# Reading side-chain substitutions in a minibinder against integration host factor subunit beta

Target sequence: MIKNDISIILERKANFGRAKSVLMIETILESMKKALLKGEKIEIRGFGSFRVVPKKSGYGRDIRRNKQIPISGGKRVKFRAGLDFKRQLKKQSME

Starting binder sequence: SSKEGFEKGREIGLEAFKDRPELVEQVLKVRPEDVKRAWKILSENLKKAGLELSEEEQYIMAFVGIAILGALGLKLIEKKLKKKNQ

Co-folded model of the target and the binder:
């Protein structure tokens, strides 16, 4: 959804071809995933930051293989909203 | 030239989030140093993808990346708020 919307905007506003626009969006997403998986924090001033954190003590069950997946090797993405952004969201929530 | 690319990238970011006033306001606060940081993250993978971008296009790409991250952050916050209401 967001990927398609931004691709259309790039075609119309930046005069990019469709293939170039799609490739740019996919490259942005891939770059973010790679940076986060390397343990880097992605910070956006005024918005917040993304980082990968370890899951708590874990194993999940692999239902397809019918066995437990070891372990504390799991990771998840955590977003921390900046104070300015949180303040704006509170105002919107209260109307 | 580089000022023109920054302003065009900001215009595209504003249009991408025109229905989300909170994100629009955040895009307006973006500074050249924020764009430079986003570009540092993007540049290596852009080369691997074979994308050669003019300086103006680099600014546009950086703003789009920031806009995408902002949208993802908003979704994560909205999900957290819904959990509290349950």
């Amino acid at each position: 959804m967001i990927k398609n919307d931004i691709s259309i905007i790039l075609e119309r506003k930046a005069n990019f071809g469709r293939a170039k626009s799609v490739l740019m969006i996919e490259t942005i997403l891939e770059s973010m995933k790679k940076a986060l998986l390397k343990g880097e924090k992605i910070e956006i001033r005024g918005f917040g930051s993304f980082r990968v954190v370890p899951k708590k003590s874990g194993y999940g069950r692999d239902i397809r293989r019918n066995k437990q997946i070891p372990i504390s090797g799991g990771k998840r993405v955590k977003f921390r909203a900046g104070l300015d952004f949180k303040r704006q969201l509170k105002k919107q929530s209260m109307e | 030239s580089s000022k023109e690319g920054f302003e065009k990238g900001r215009e595209i970011g504003l249009e991408a989030f025109k229905d989300r006033p909170e994100l629009v306001e955040q895009v307006l606060k973006v500074r050249p140093e924020d764009v430079k940081r986003a570009w540092k993250i993007l540049s290596e993978n852009l080369k691997k993808a074979g994308l050669e971008l003019s300086e103006e296009e680099q600014y546009i790409m950086a703003f789009v990346g920031i806009a995408i991250l902002g949208a993802l952050g908003l979704k994560l916050i909205e999900k957290k708020l819904k959990k509290k209401n349950q």

The target was the beta subunit of bacterial integration host factor, a DNA-bending protein, and the binder was a helical minibinder of 86 residues. The site on the target included helical residues such as L23, T27, I28, M32, F85 and L89, strand residues such as I42, I44, F47, F50 and F79, and the loop residues F16 and R45.

Every structure and effect described here was predicted by computation, and none was measured. Each variant was made from the running best, initially the starting design, and compared with it.

## 1. R37→Q

The first substitution exchanged a positively charged arginine in binder helix 3 for neutral glutamine. The starting design could not be placed reliably on the target, so R37 had no assignable partners.

The variant was predicted to match the running best as a binder. Q37 made no consistent contact with the target, which suggested that it had little to offer. The starting design was kept.

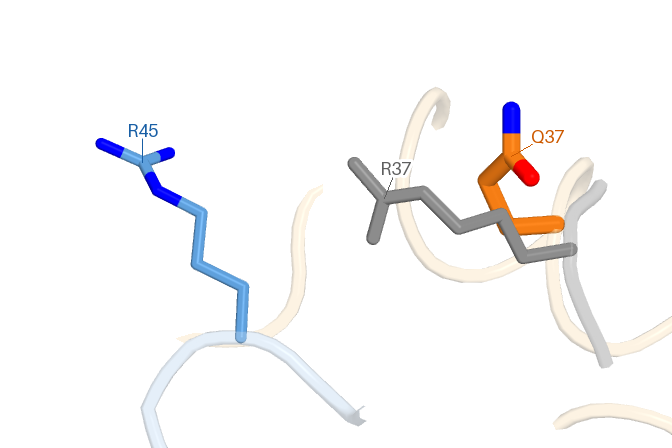
Binder R37→Q is shown with target R45, with the old side chain in gray, the new one in orange and the target residue in blue. Throughout, dashed lines are the polar contacts of just the one model drawn; the text goes by what most predictions agree on, which may be fewer bonds.

## 2. I77→L

In binder helix 4, isoleucine gave way to leucine, which has the same size but branches farther from the backbone. What I77 touched at this stage was unknown.

Predicted binding after I77→L was on par with that of the running best. The binder's placement remained uncertain, and so mild a change of shape may have been too little to settle it. I77 stayed.

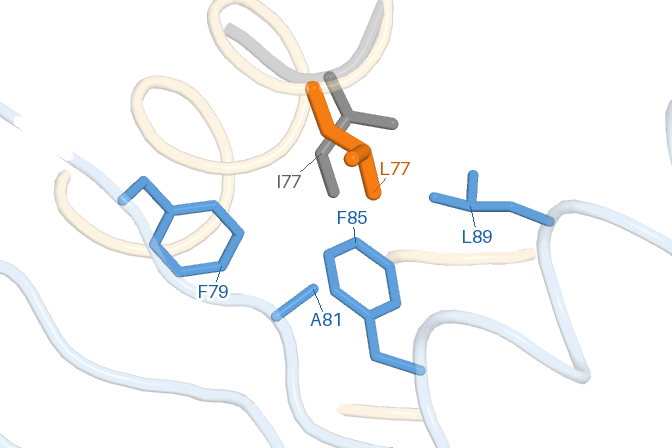
Binder I77→L is shown with target F79, A81, F85 and L89.

## 3. E33→Q

This substitution removed a negative charge from binder helix 3 while nearly preserving the side chain's shape. E33 likewise had no dependable contacts to read.

With E33→Q, the computed affinity stayed about where it was. The variant still lacked a well-defined position on the target, so contacts could not explain the result. It was not carried forward.

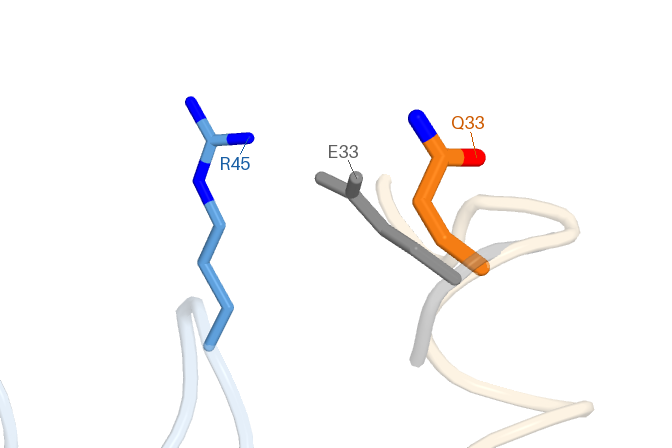
Binder E33→Q is shown with target R45.

## 4. I66→A

I66 in binder helix 4 was cut back to alanine, removing most of a hydrophobic side chain whose partners were undefined in the starting design.

The running best was predicted to be the better binder of the two, and I66 was retained. Neither design had a trustworthy placement, but one reasonable inference was that this position needed more nonpolar bulk than a methyl group supplied.

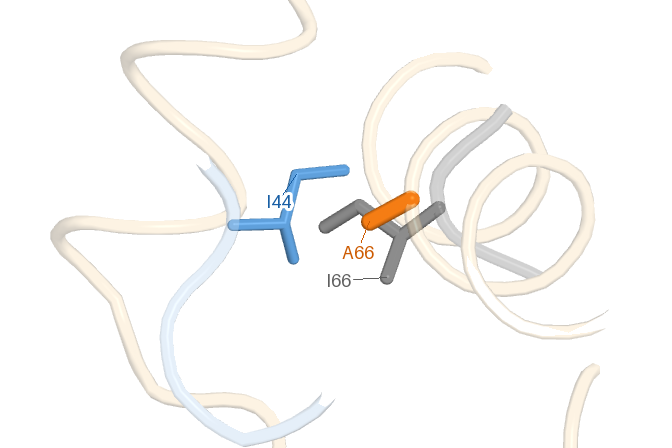
Binder I66→A is shown with target I44.

## 5. L46→A

L46 in binder helix 3 was also cut back to alanine. Its contacts in the starting design could not be assigned either.

Predicted binding after L46→A was far better than that of the running best. The binder now took up a defined position, with A46 only grazing target T27. Such a light contact was unlikely to supply the gain by itself. More probably, leucine had crowded this spot, and the smaller side chain let the helices of the two proteins come together. This variant became the running best.

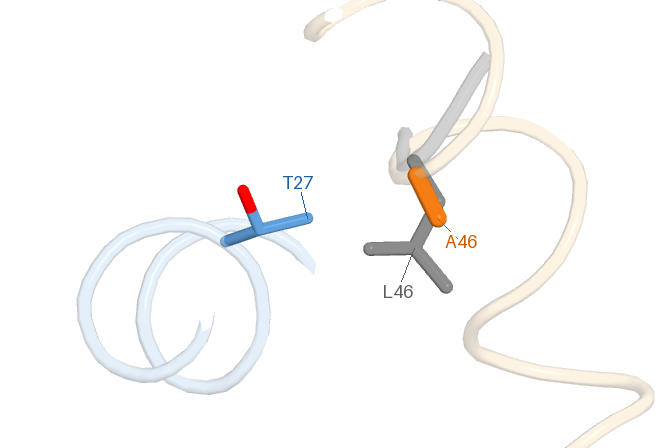
Binder L46→A is shown with target T27.

## 6. R31→E

R31, in a binder loop, lay close to target R45, bringing like charges together. Glutamate reversed the charge on the binder's side.

With R31→E, the modelled affinity was essentially unchanged. E31 formed a salt bridge with target R45, and binder D34 also came to rest against that arginine. The pairing looked favorable, but charged groups must shed some water to meet, a cost that may have offset the attraction. R31 was kept.

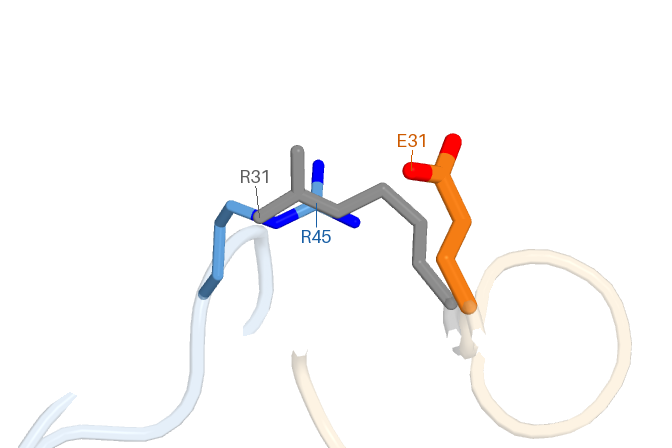
Binder R31→E is shown with target R45.

## 7. L51→I

The binder loop residue L51 nestled against L23 and T27 on a target helix. It was replaced with its isomer, isoleucine.

The running best was predicted to outperform this variant by a wide margin, and the variant could no longer be placed with confidence. Isoleucine branches right beside the backbone, so it may have strained the loop or failed to reach the surface that leucine covered. Equal size and similar hydrophobicity did not make the two interchangeable, and L51 stayed.

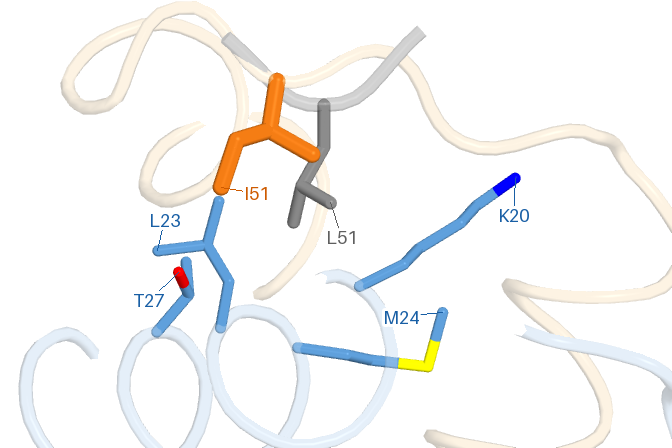
Binder L51→I is shown with target K20, L23, M24 and T27, with the variant laid onto the earlier design's pose.

## 8. L76→F

L76 in binder helix 4 rested on the target strand residues F50, V77 and F79. Phenylalanine put a larger, aromatic side chain in its place.

Computed binding after L76→F was level with that of the running best. F76 touched the same residues, while binder L51 lost its contact with target T27. The patch seemed to accept either hydrophobic side chain, with no net reward for the ring. Leucine was retained.

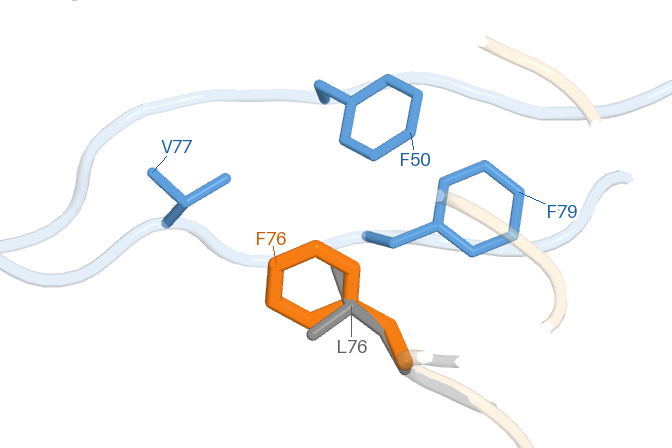
Binder L76→F is shown with target F50, V77 and F79.

## 9. E57→I

E57 in binder helix 4 lay against target F16 and formed a salt bridge with target K20. It was changed to nonpolar isoleucine.

With E57→I, the predicted affinity held roughly steady. I57 kept the contact with target F16 and reached target M24, but the salt bridge was gone. Elsewhere, binder I12 met target L10, binder I41 met target S31, and binder K48 approached the like charge of target K34. Binder Q26 and I68 parted from target F85 and I28, respectively. These gains and losses plausibly cancelled, and E57 stayed.

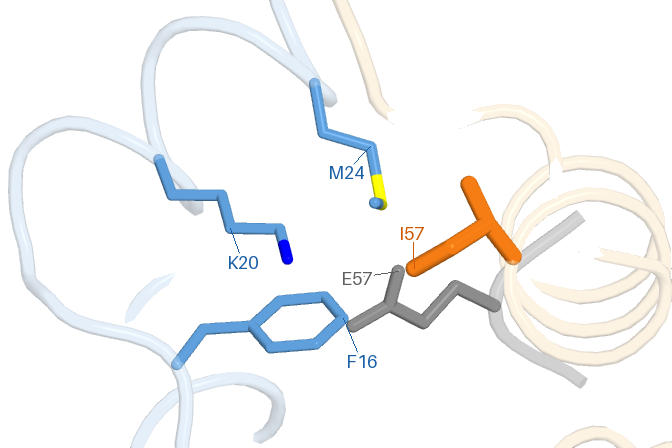
Binder E57→I is shown with target F16, K20 and M24.

## 10. G70→M

G70 in binder helix 4 only brushed the target strand residues I44 and F47. Methionine added a long, flexible side chain where there had been none.

The variant was predicted to outperform the running best by a wide margin. M70 packed against both target residues, and binder E22 gained a backbone hydrogen bond to target Q88. Methionine probably filled a gap over this hydrophobic surface, and replacing glycine may also have steadied the helix. The new running best carried both L46→A and G70→M.

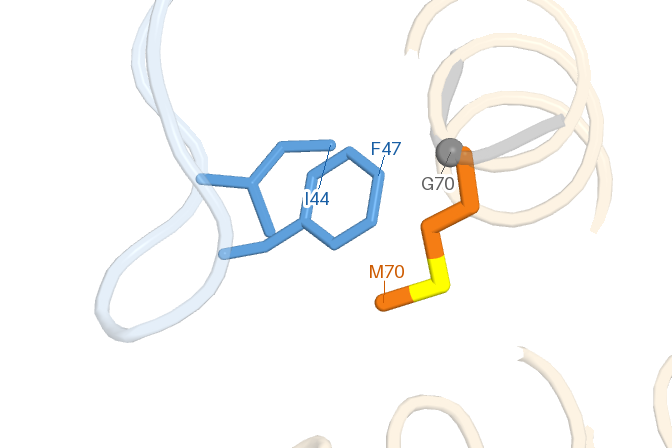
Binder G70→M is shown with target I44 and F47.

## 11. I66→F

In the running best, I66 of binder helix 4 sat against target I44. This time it was enlarged to phenylalanine.

Modelled binding after I66→F was comparable to that of the running best. F66 still touched target I44, and binder L69 gained contact with target I42, but binder M70 lost contact with target I44. Taken with the alanine variant, this suggested that position 66 needed a substantial hydrophobic side chain and that isoleucine was already large enough. I66 was kept.

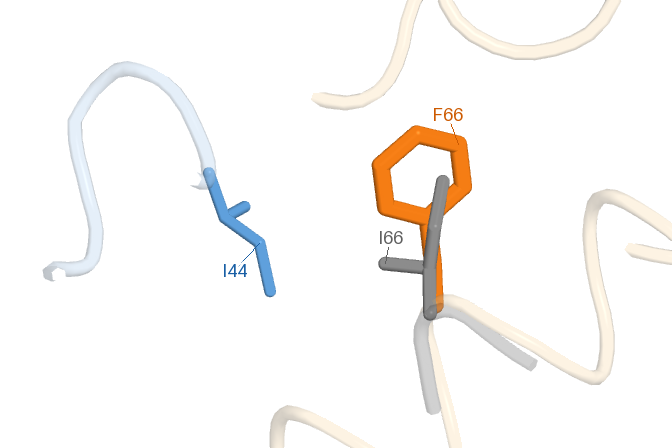
Binder I66→F is shown with target I44.

## 12. E57→M

Binder E57, still touching target F16 and paired with target K20, was next replaced with methionine.

With E57→M, the expected affinity stayed about the same. M57 held on to target F16 without the salt bridge, and binder L53 lost contact with target M24. Glutamate, isoleucine and methionine all touched that phenylalanine and fared alike, so the charge pair appeared dispensable. The running best was unchanged.

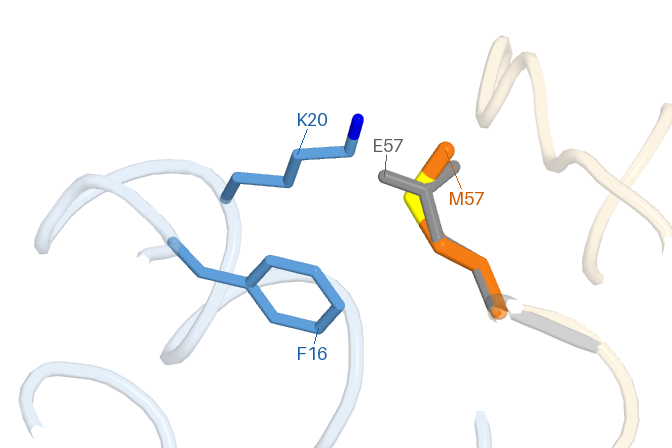
Binder E57→M is shown with target F16 and K20.

## 13. A38→L

A38 in binder helix 3 had no persistent contact with the target. Leucine lengthened the side chain while keeping it nonpolar.

The variant was predicted to bind better than the running best. L38 reached target M32, binder I41 settled against target I42, and binder Q26 gained a hydrogen bond to target D84. The likely reason was that leucine spanned a distance alanine could not, extending the hydrophobic interface. A38→L joined L46→A and G70→M in the running best.

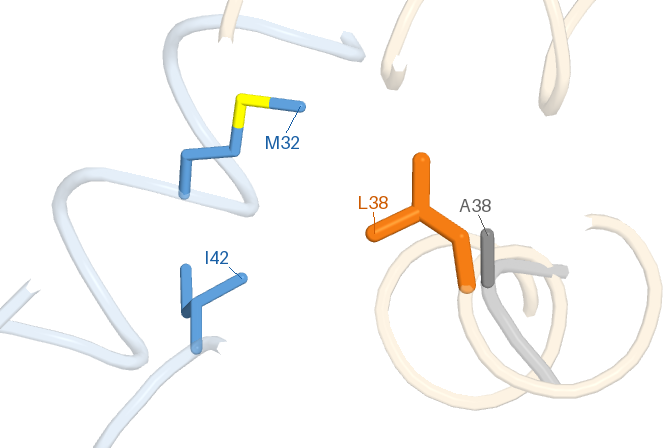
Binder A38→L is shown with target M32 and I42.

## 14. E22→K

E22 in binder helix 2 made a backbone hydrogen bond to target Q88 and leaned on target L89. Lysine reversed its charge.

Predicted binding after E22→K was on par with that of the running best. K22 preserved both interactions and also touched target Q92. A backbone hydrogen bond need not depend on the side chain, and both residues have a nonpolar stem for packing, which may explain the indifference to charge. E22 stayed.

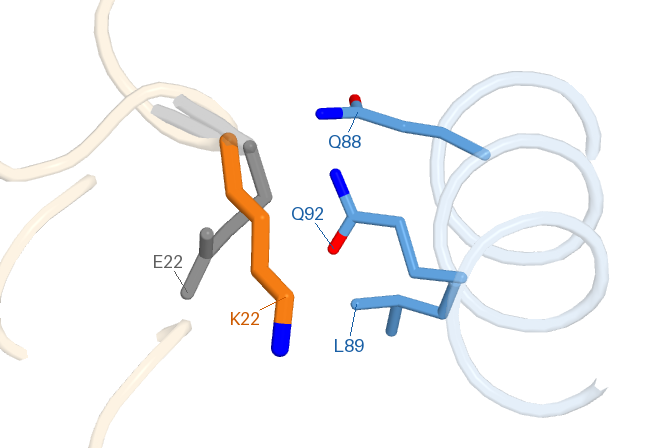
Binder E22→K is shown with target Q88, L89 and Q92.

## 15. E25→M

E25, about a turn farther along binder helix 2, lay against target Q88. It was exchanged for methionine.

With E25→M, the computed affinity hardly moved. M25 touched the same glutamine and found no new partner. A hydrophobic side chain presumably had little to gain against this polar residue, and the substitution was not adopted.

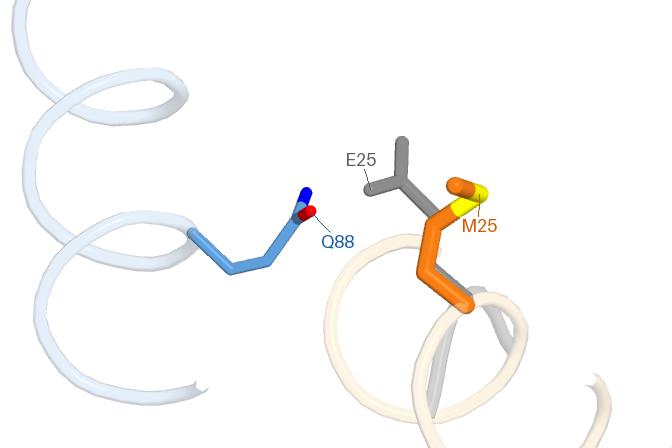
Binder E25→M is shown with target Q88.

## 16. N45→L

N45 in binder helix 3 hydrogen-bonded to target S31 and K34 and also packed against that serine. Leucine offered a similar size without the polar amide.

The variant was predicted to match the running best. L45 traded the hydrogen bonds for packing against target E30 and S31. Target K34 formed a salt bridge with binder E44 but also lay near the positive binder K48, and binder R31 came into contact with target R45. The new interactions may have roughly repaid the lost ones. N45 was retained.

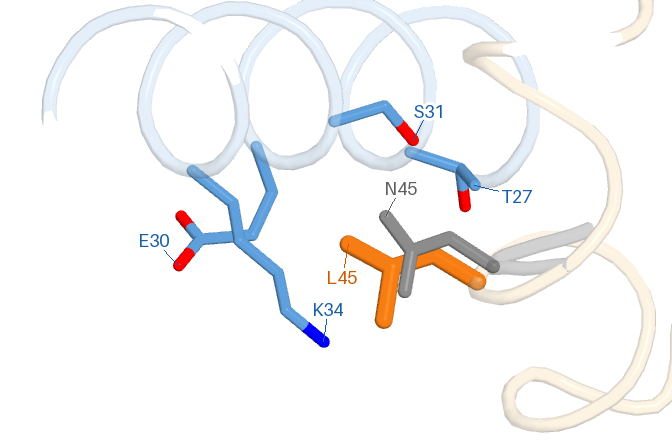
Binder N45→L is shown with target T27, E30, S31 and K34.

## 17. E22→Y

Binder E22, with its backbone hydrogen bond to target Q88 and its contact with target L89, was changed to aromatic tyrosine.

Modelled binding after E22→Y was about equal to that of the running best. Y22 kept the hydrogen bond and lay against target Q88, L89 and Q92. As with lysine, broader contact brought no clear benefit, suggesting that side-chain identity mattered little here. E22 was kept.

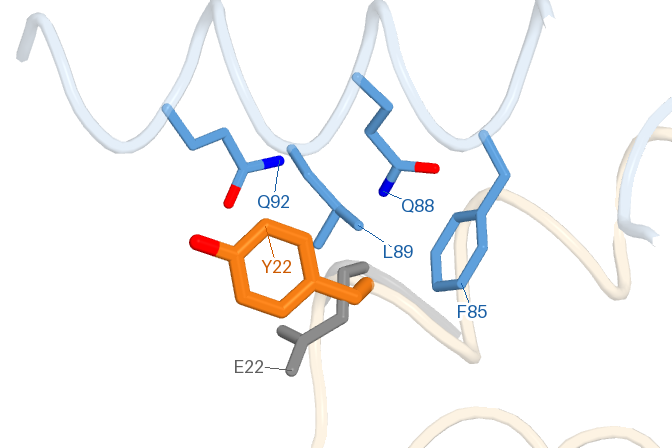
Binder E22→Y is shown with target F85, Q88, L89 and Q92.

## The best design and what the target wants

The best design overall carried A38→L, L46→A and G70→M. It was predicted to bind far better than the starting design, and its interface was modelled with confidence.

Final binder sequence: SSKEGFEKGREIGLEAFKDRPELVEQVLKVRPEDVKRLWKILSENAKKAGLELSEEEQYIMAFVGIAILMALGLKLIEKKLKKKNQ

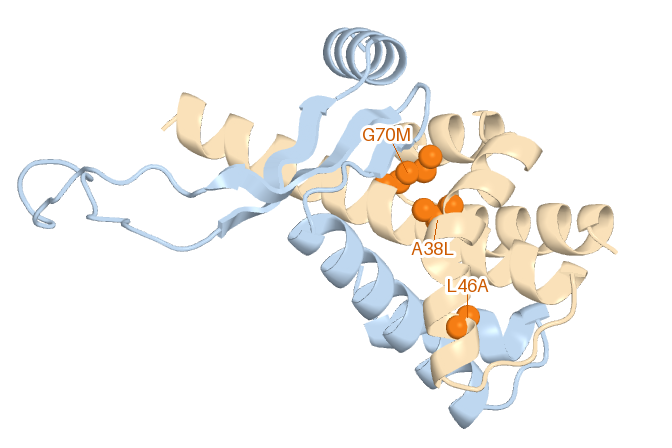
The whole final complex is shown with the target in pale blue, the binder in pale orange and the side chains that differ from the start as orange spheres.

The predictions favored a broad hydrophobic face built on binder helix 4. Its I60, M61, V64 and I68 covered target I6, A14, F16, M24, T27 and I28, while its I66, L69, M70, L72, L76 and I77 lay mainly on the target strands around I44, F47, F50 and F79. Binder position 70 did best with the reach of methionine, and positions 66 and 76 accepted either a large aliphatic side chain or phenylalanine. In binder helix 3 and the following loop, the preferred combination was leucine at 38 to reach target M32, a small residue at 46 beside target T27, and leucine at 51 against target L23 and T27.

Polar contacts completed the modelled interface, including binder E15 with target R12 and K13, and binder Q26 and K29 with target D84. The substitutions tried at the polar binder positions 22, 25, 31, 33, 37, 45 and 57 made little predicted difference, even when a salt bridge was made or broken.

The predictions argued against leucine's bulk at binder position 46, isoleucine's branching at 51, alanine at 38 or 66, and glycine at 70. Above all, they favored nonpolar side chains whose size and shape suited the space the target offered.